The starting design is a nanobody (VHH) modelled against a DRTGG domain-containing protein from Clostridia, which it meets with all three CDRs and part of its framework. All structures and binding outcomes here are computational estimates, and none has been measured.

Target sequence: MTVQTLIDSGLFKVQVPGGTSREISKVFCCDLLSIAMSKAPENGAWVTVMGNKNTLAVASLADISCIILAEGIQFQEEELACARSEQIAVFTTELSIFDAGLKIQELLS

Starting nanobody: QLQLVESGGGLVQAGGSMRLSCAASRNDGIHRMGWHRQAPGKQRELVAKIYDDSTLYADSVKGRFTISRDNTKNTVYLQMNSLKVEDTAVYYCAAQLPGELEYYWGQGTQVTVSS

Backbone model:
Amino acid sequence: MTVQTLIDSGLFKVQVPGGTSREISKVFCCDLLSIAMSKAPENGAWVTVMGNKNTLAVASLADISCIILAEGIQFQEEELACARSEQIAVFTTELSIFDAGLKIQELLS
Amino acid sequence: QLQLVESGGGLVQAGGSMRLSCAASRNDGIHRMGWHRQAPGKQRELVAKIYDDSTLYADSVKGRFTISRDNTKNTVYLQMNSLKVEDTAVYYCAAQLPGELEYYWGQGTQVTVSS
């Protein structure tokens, strides 16, 4: 599926639409930057509560297609500007990481 | 120290084509290379990047621009076709090394598209 598919699903609030034609092939749930740096998958949807600029840097390095901020976490303007520049979509949700990840996995099935 | 040198910019009419080149000073594990651009008064934005055989394009250039890489020359190319006035910007070459969070940047080359 694409980022546009996830936008159209209405599952999450869109903070940054990013590159809407980018592929999403896998969900990745991780709150440890060091593990994400080595394990984040290309074309992943990354579900996390890490709402800082390093999340964007790792997402860019790993070619993550979108970030889903769980537990009501939101990026500030500094992070949003980075996400726009890197063509990375940003979503927010009040759901837990696990529940958000399950909804994404259901769409991928 | 990694240095990136852009070339190939200049003036072109709308609808025209242009090819940019970026040479890296060494091949020390450069993992990803690509292009960003910055128009006057705007934020620098991704244009294209290449990682192994995978490519990524910004939506605004998809289908018009093609990125390619010659690993034997440590060089990346950006072929820009069907150019629009909106493509006018300084184009920066960018590279990422494995495990590093910051980009290495070239000095930029001006591309001006006139109507």

Numbering runs sequentially along each chain and follows no antibody scheme. At the center of the site, binder Arg32 and Lys49 form salt bridges with target Asp63, while binder Gln96 rests against target Leu61. In CDR3, Leu101 covers target Met37, Asn54 and Ala57, and Tyr103 hydrogen-bonds to target Ser60 and Glu86. Framework residues Gln43, Arg44 and Leu46 lie along the target helix bearing Ala81, Ser85 and Glu86. Binder Leu56, Asp59 and Lys62 meet the target loop from Gly19 to Arg22.

## Candidate 1: S54H

S54H, in CDR2, leaves predicted binding about the same. The serine hydrogen-bonds to target Glu42, whereas histidine only grazes it, which suggests that this bond contributes little. The starting design remains the running best.

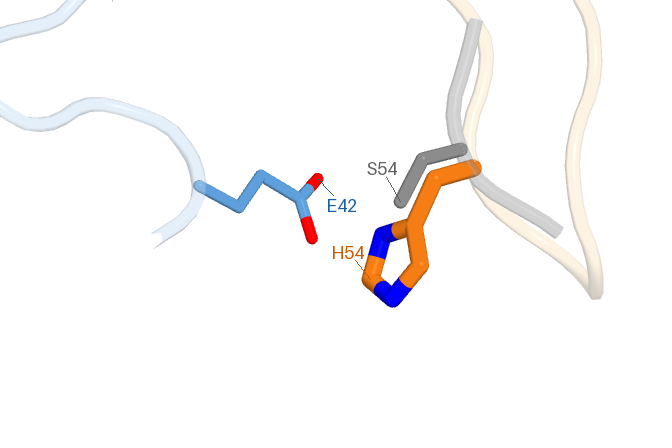
S54H beside target Glu42, with the old side chain in gray, the new one in orange and the target in blue. Only one of the repeated predictions is pictured each time, with dashes for its possible hydrogen bonds; the text counts only contacts that most of the models share.

## Candidate 2: Q96L

The CDR3 mutation Q96L is disfavored by the calculation and is dropped. Glutamine lies against target Leu61. Leucine might seem a natural partner for that nonpolar side chain, but the variant cannot be placed reliably, so the glutamine's shape or polar amide may matter.

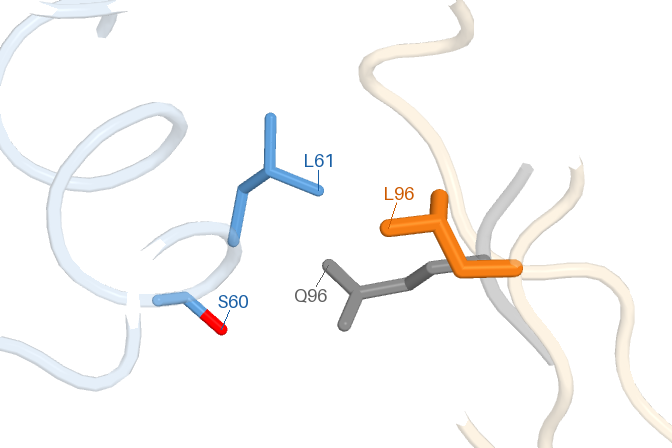
Q96L with target Ser60 and Leu61.

## Candidate 3: R32V

R32V, in CDR1, is predicted to diminish binding. Arginine leans on target Leu61, hydrogen-bonds to its backbone and pairs with target Asp63. Valine is short and uncharged, and its placement is uncertain. In this design, the neighboring binder residues apparently cannot make up for the loss.

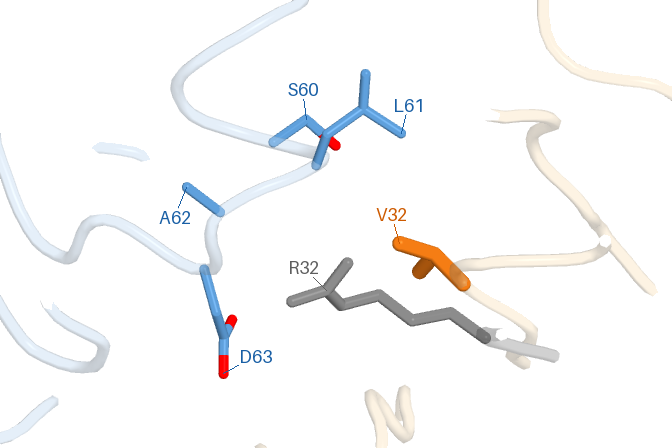
R32V beside target Ser60, Leu61, Ala62 and Asp63.

## Candidate 4: K49V

In CDR2, K49V is expected to hurt. Lysine hydrogen-bonds to the backbone and side chain of target Ser60 and forms a salt bridge with target Asp63. Valine can supply none of these interactions, a likely reason that the model finds no dependable arrangement.

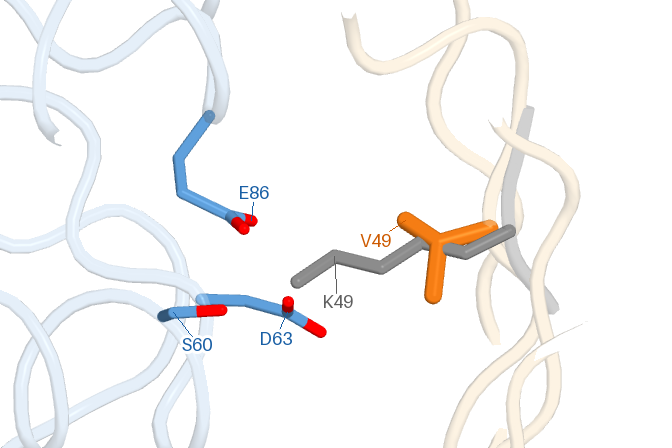
K49V laid onto the earlier design's pose, with target Ser60, Asp63 and Glu86.

## Candidate 5: Q96K

With Q96K, the nanobody is predicted to bind worse. A positive charge replaces the neutral amide beside target Leu61, and the complex becomes uncertain. Since both leucine and lysine fall short, this position may prefer a polar but uncharged side chain.

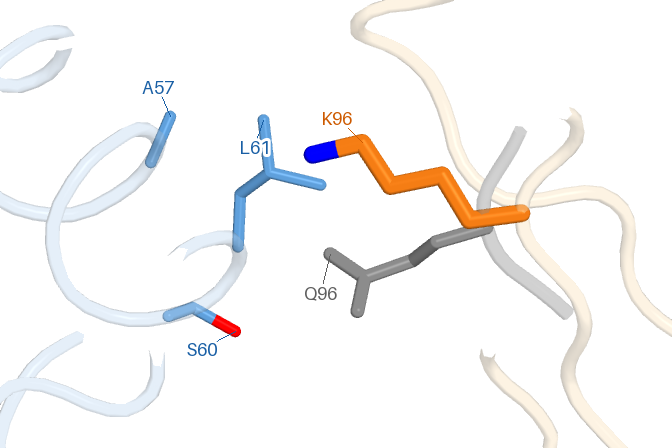
Q96K overlaid on the earlier design's pose, near target Ala57, Ser60 and Leu61.

## Candidate 6: R32W

The calculation disfavors R32W. Tryptophan could in principle cover target Leu61, but it cannot replace arginine's salt bridge to target Asp63, and no reliable geometry emerges. As with valine, nonpolar surface seems a poor trade for charge in this background.

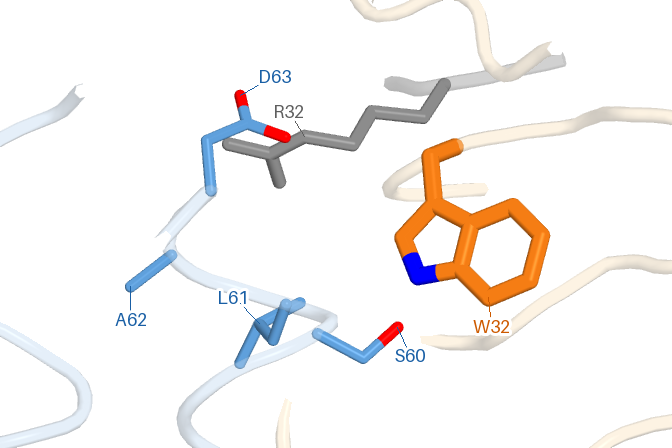
R32W next to the target stretch from Ser60 to Asp63.

## Candidate 7: L56Y

L56Y, in CDR2, is expected to hurt binding. Leucine sits against target Arg22, while the tyrosine variant has no well-defined fit. The larger, more rigid ring may be hard to accommodate beside this target loop.

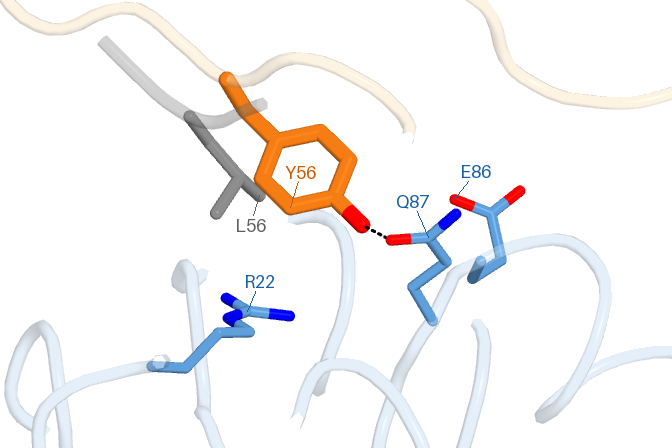
L56Y with target Arg22, Glu86 and Gln87.

## Candidate 8: R32Y+G99E+Y103F

Together, R32Y+G99E+Y103F are predicted to diminish binding. The binder gives up Arg32's pairing with target Asp63 and the Tyr103 hydroxyl suited to bonding target Ser60 and Glu86. Glutamate also adds bulk and charge where binder Gly99 skims target Met37 and Leu61. The resulting structure is uncertain, and no single mutation can be blamed.

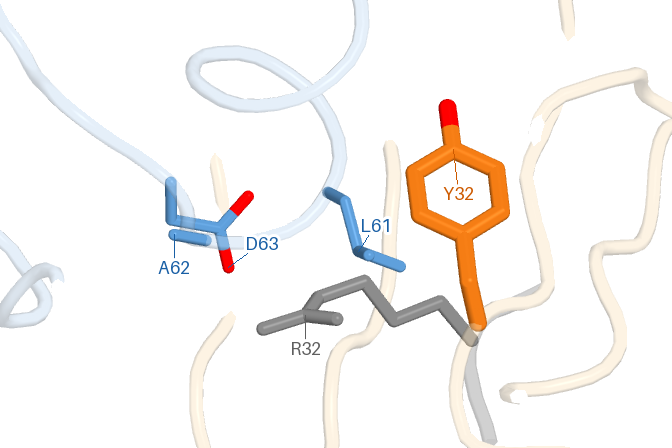
R32Y laid onto the earlier design's pose, beside target Leu61, Ala62 and Asp63.

## Candidate 9: R32D+Q96Y+L101V

R32D+Q96Y+L101V is disfavored by the calculation, so the starting design is still the running best. Aspartate could repel target Asp63, tyrosine could crowd target Leu61, and valine has less reach toward target Met37, Asn54 and Ala57. Without a trustworthy structure, these remain possibilities.

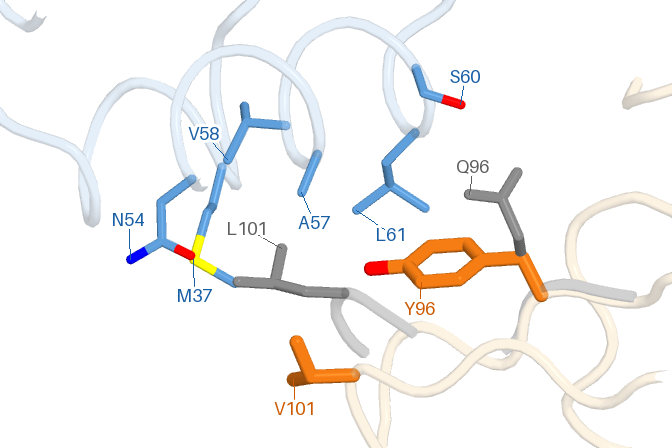
L101V and Q96Y overlaid on the earlier design's pose, with target residues including Met37, Ala57 and Leu61.

## Candidate 10: Y51R

Y51R, in CDR2, is predicted to boost binding greatly and becomes the running best. Tyrosine makes only glancing contact with target Glu42 and Asp63, whereas arginine forms salt bridges with both. Its long side chain and broad, positively charged tip probably suit the space between the two carboxylates. Elsewhere, binder Leu101 gains contact with target Val58.

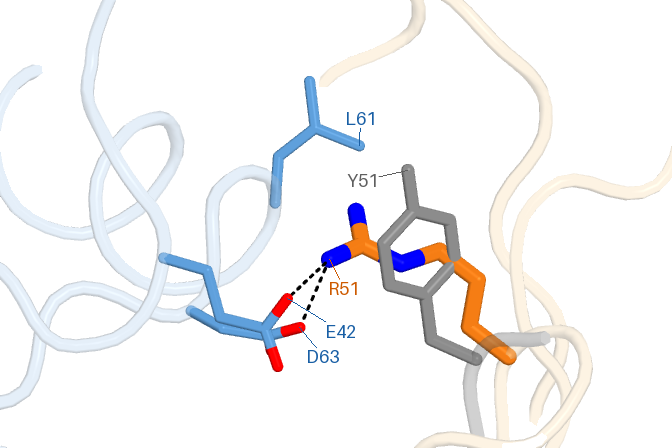
Y51R with target Glu42, Leu61 and Asp63.

## Candidate 11: D53T

Made on the new running best, D53T is essentially neutral in the calculation and is not kept. Neither aspartate nor threonine at this CDR2 position holds a lasting contact with the target, which fits the result.

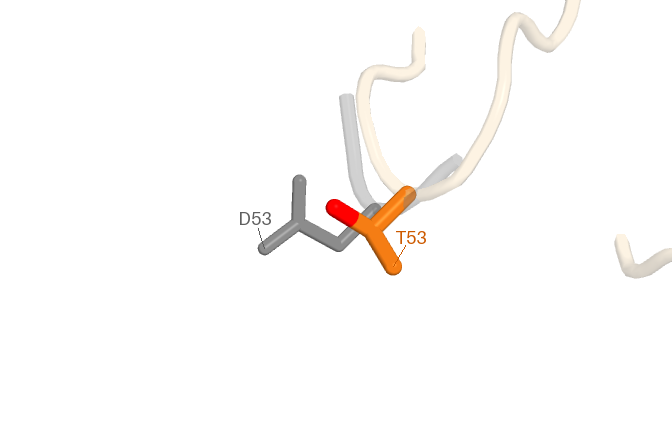
D53T, with no target residue close enough to be drawn.

## Candidate 12: G99I+L101D+Y103F

The CDR3 combination G99I+L101D+Y103F is predicted to bind far worse. Binder Leu101 covers target Met37, Ala57 and Val58, a nonpolar patch where aspartate would be costly to bury. Isoleucine adds bulk near target Met37, and phenylalanine lacks a hydroxyl for target Ser60 and Glu86. Any of these may contribute, as the variant cannot be positioned with confidence.

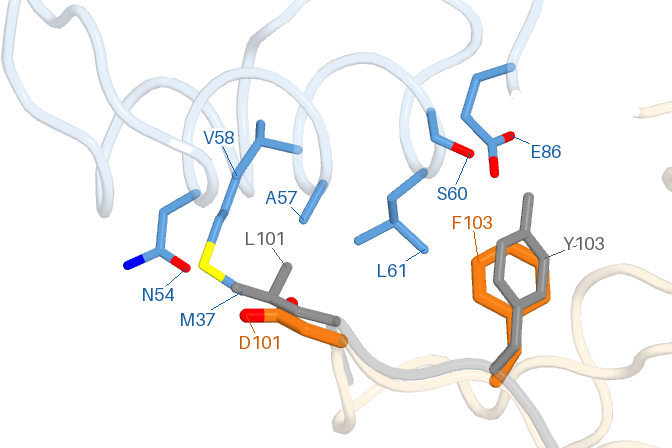
L101D and Y103F laid onto the earlier design's pose, with target residues including Met37, Val58, Ser60 and Glu86.

## Candidate 13: L56Y+Q96L+Y103Q

The calculation strongly disfavors L56Y+Q96L+Y103Q. The first two mutations, beside target Arg22 and Leu61 respectively, are each unfavorable alone in the starting design. The third removes the tyrosine that rests on target Glu86 and bonds to it and to Ser60. No clear binding mode remains to show how the losses divide.

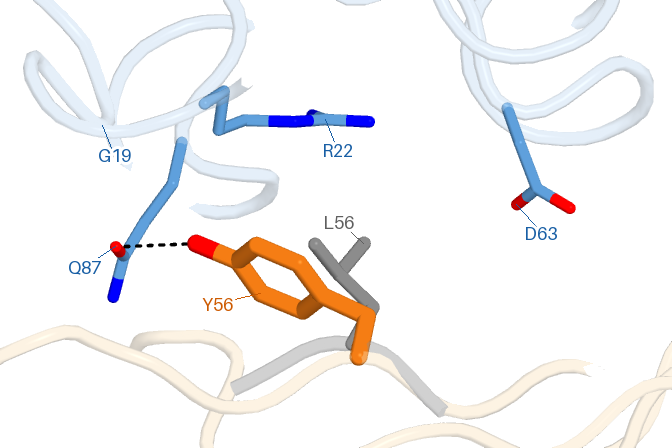
L56Y among target Gly19, Arg22, Asp63 and Gln87.

## Candidate 14: K49R+R51W+A58S

K49R+R51W+A58S is expected to hurt considerably. Tryptophan cannot keep binder Arg51's salt bridges to target Glu42 and Asp63. K49R preserves charge but puts a broader group near target Ser60 and Asp63, and A58S alters a marginal contact with target Gln87. The lost bridges are a plausible cause, though the geometry is uncertain and their effect is not isolated.

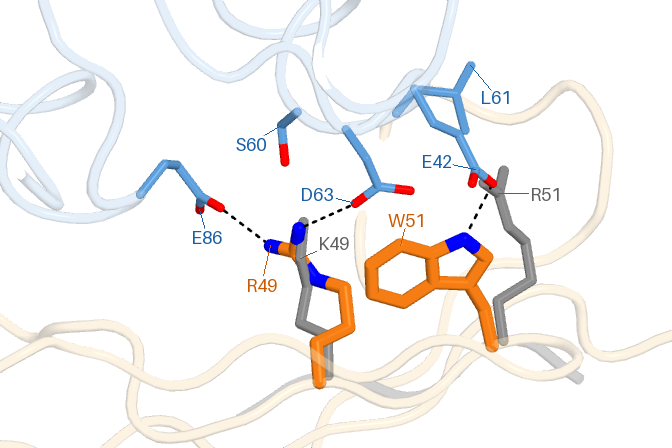
K49R and R51W with target Glu42, Ser60, Leu61, Asp63 and Glu86.

## Candidate 15: L97I

Predicted binding hardly moves with L97I, and the running best stands. Both isomers at this CDR3 position just brush target Leu61. Binder Gln43 gains packing against target Ala81 while binder Leu101 loses target Val58, changes that may offset each other.

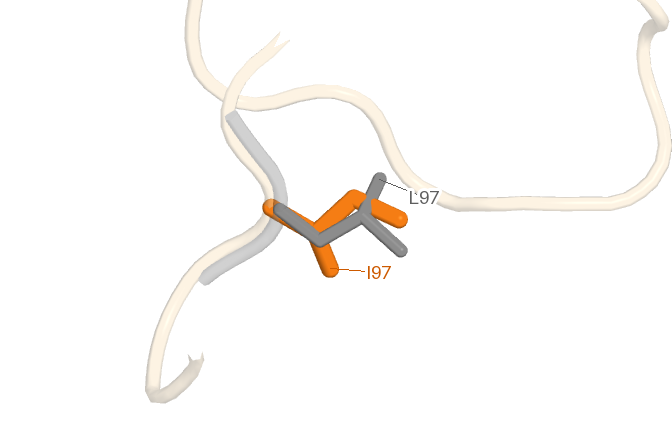
L97I, with no target residue near enough to appear.

## Candidate 16: R32N+K49N+R51K

R32N+K49N+R51K is predicted to diminish binding sharply. All three original residues form salt bridges with target Asp63, with binder Lys49 also bonding target Ser60 and binder Arg51 reaching target Glu42. Only a lysine at position 51 now carries charge in this cluster, and the model cannot settle on a placement. The acidic patch probably needs more than that.

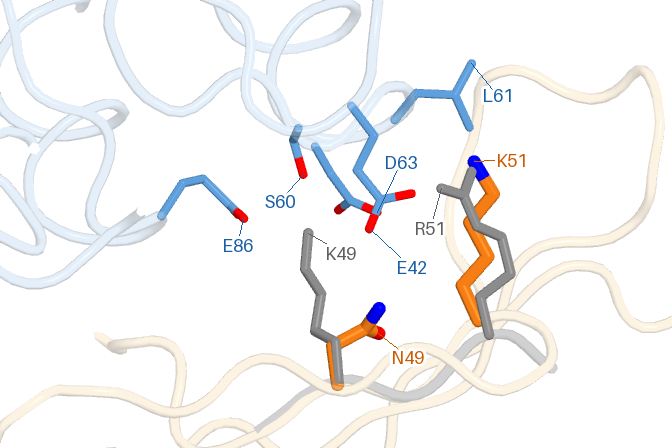
R51K and K49N overlaid on the earlier design's pose, with target residues including Glu42, Ser60 and Asp63.

## Candidate 17: L97F+L101F+Y103D

A nanobody carrying L97F+L101F+Y103D is predicted to bind worse and is set aside. Binder Phe97 stays at the fringe of target Leu61, and binder Phe101 covers target Met37, Asn54 and Ala57. Binder Asp103, however, puts a negative charge near target Glu86 in place of tyrosine's packing and hydrogen bonds. That may outweigh new hydrogen bonds from binder Arg32 and Gln96 to target Ser60, and from binder His36 to target Glu86.

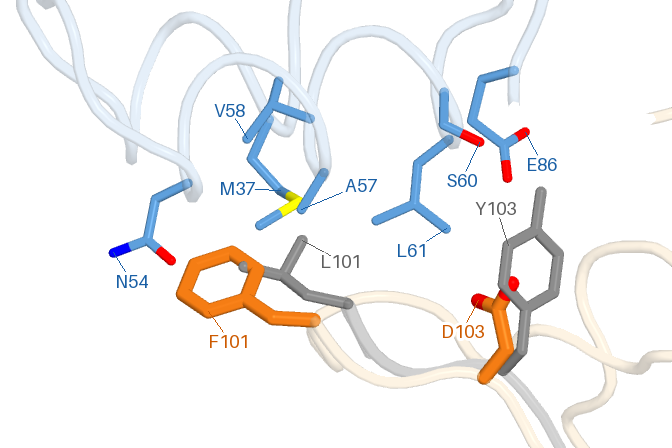
L101F and Y103D with target residues including Met37, Asn54, Ala57, Ser60 and Glu86.

## Candidate 18: H31Y+R32K+A58H

H31Y+R32K+A58H is favored by the calculation, and all three mutations join Y51R in the running best. Binder Tyr31 keeps histidine's packing against target Leu61 but loses the bond to its backbone. Lys32 retains the salt bridge to target Asp63, lies against Leu61 and bonds to the backbone of target Ser60 and Leu61. In CDR2, His58 contacts and hydrogen-bonds to target Gln87, which alanine scarcely reaches.

Meanwhile, binder Arg51 loses its bridge to target Asp63, and binder Asp59 its backbone bond to target Gln87. The gains appear to outweigh the losses, but the credit belongs to the combination.

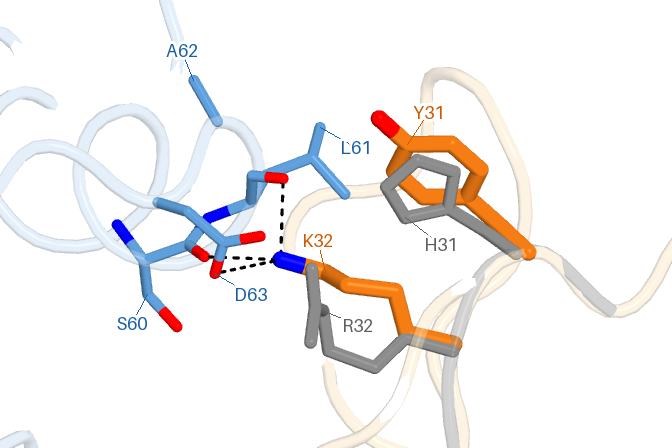
R32K and H31Y beside target Ser60, Leu61, Ala62 and Asp63.

## Candidate 19: K32S

K32S is expected to help and is carried forward. Serine makes no persistent target contact, giving up all of lysine's interactions with target Ser60, Leu61 and Asp63. Binder Lys49 also loses its bond to the side chain of target Ser60, but binder Arg51 regains its salt bridge to target Asp63.

One reading is that three positive side chains compete around one carboxylate, and removing one lets Arg51 engage fully. This would also fit the cost of R32V and R32W in the starting design, which has no Arg51 to take over.

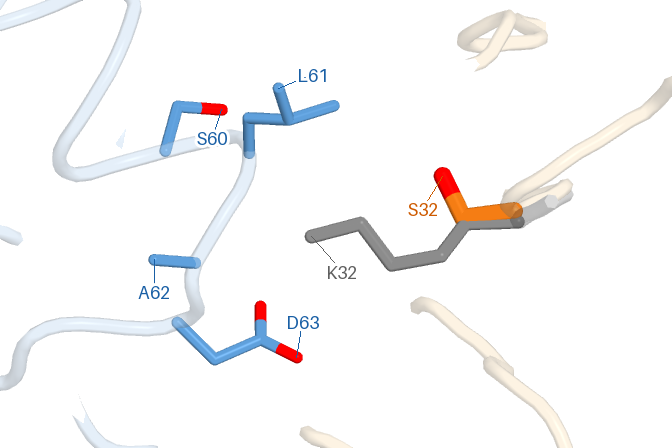
K32S next to the target stretch from Ser60 to Asp63.

## The overall best design

The best design carries H31Y+R32S+Y51R+A58H. It is predicted to bind far better than the start, and its interface is modelled with confidence.

Final nanobody: QLQLVESGGGLVQAGGSMRLSCAASRNDGIYSMGWHRQAPGKQRELVAKIRDDSTLYHDSVKGRFTISRDNTKNTVYLQMNSLKVEDTAVYYCAAQLPGELEYYWGQGTQVTVSS

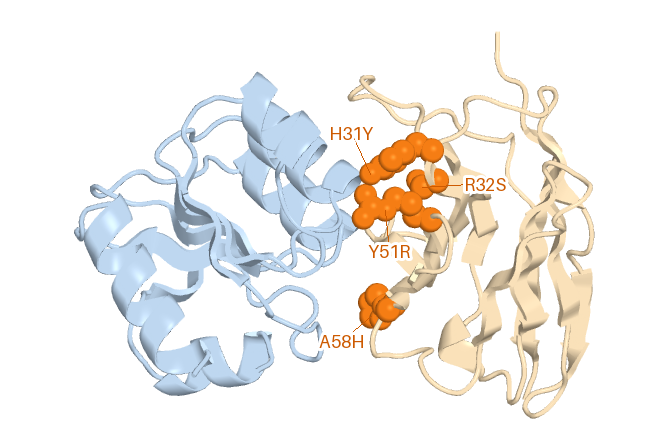
The whole final complex, with the target in pale blue, the binder in pale orange and the side chains that differ from the start as orange spheres.

## What the predictions favor

Above all, the predictions favor well-placed positive charge facing target Glu42 and Asp63. Arginine at binder position 51 reaches both, and lysine at 49 links target Asp63 to the backbone of Ser60. With those two present, a small serine at binder position 32 is favored over lysine.

Along the target's helices, the preferred binder residues are a neutral, polar glutamine at 96 beside target Ser60 and Leu61, a hydrophobic side chain at 101 over target Met37 and Ala57, and tyrosine at 103 bonding target Ser60 and Glu86. Leucine at 56 suits target Arg22, while binder Tyr31 and His58 fit against target Leu61 and Gln87. The evidence for positions 31, 58, 101 and 103 comes only from combined mutations. Framework contacts from binder Gln43, Arg44, Leu46 and Asp59 persist but are untested, and the single mutations at 53, 54 and 97 make little difference.

The calculations argue against stripping positive charge from the binder residues around target Asp63, replacing binder Gln96 with leucine or lysine, and putting tyrosine at 56. More tentatively, they disfavor acidic side chains facing target Glu86 or the nonpolar patch around target Met37.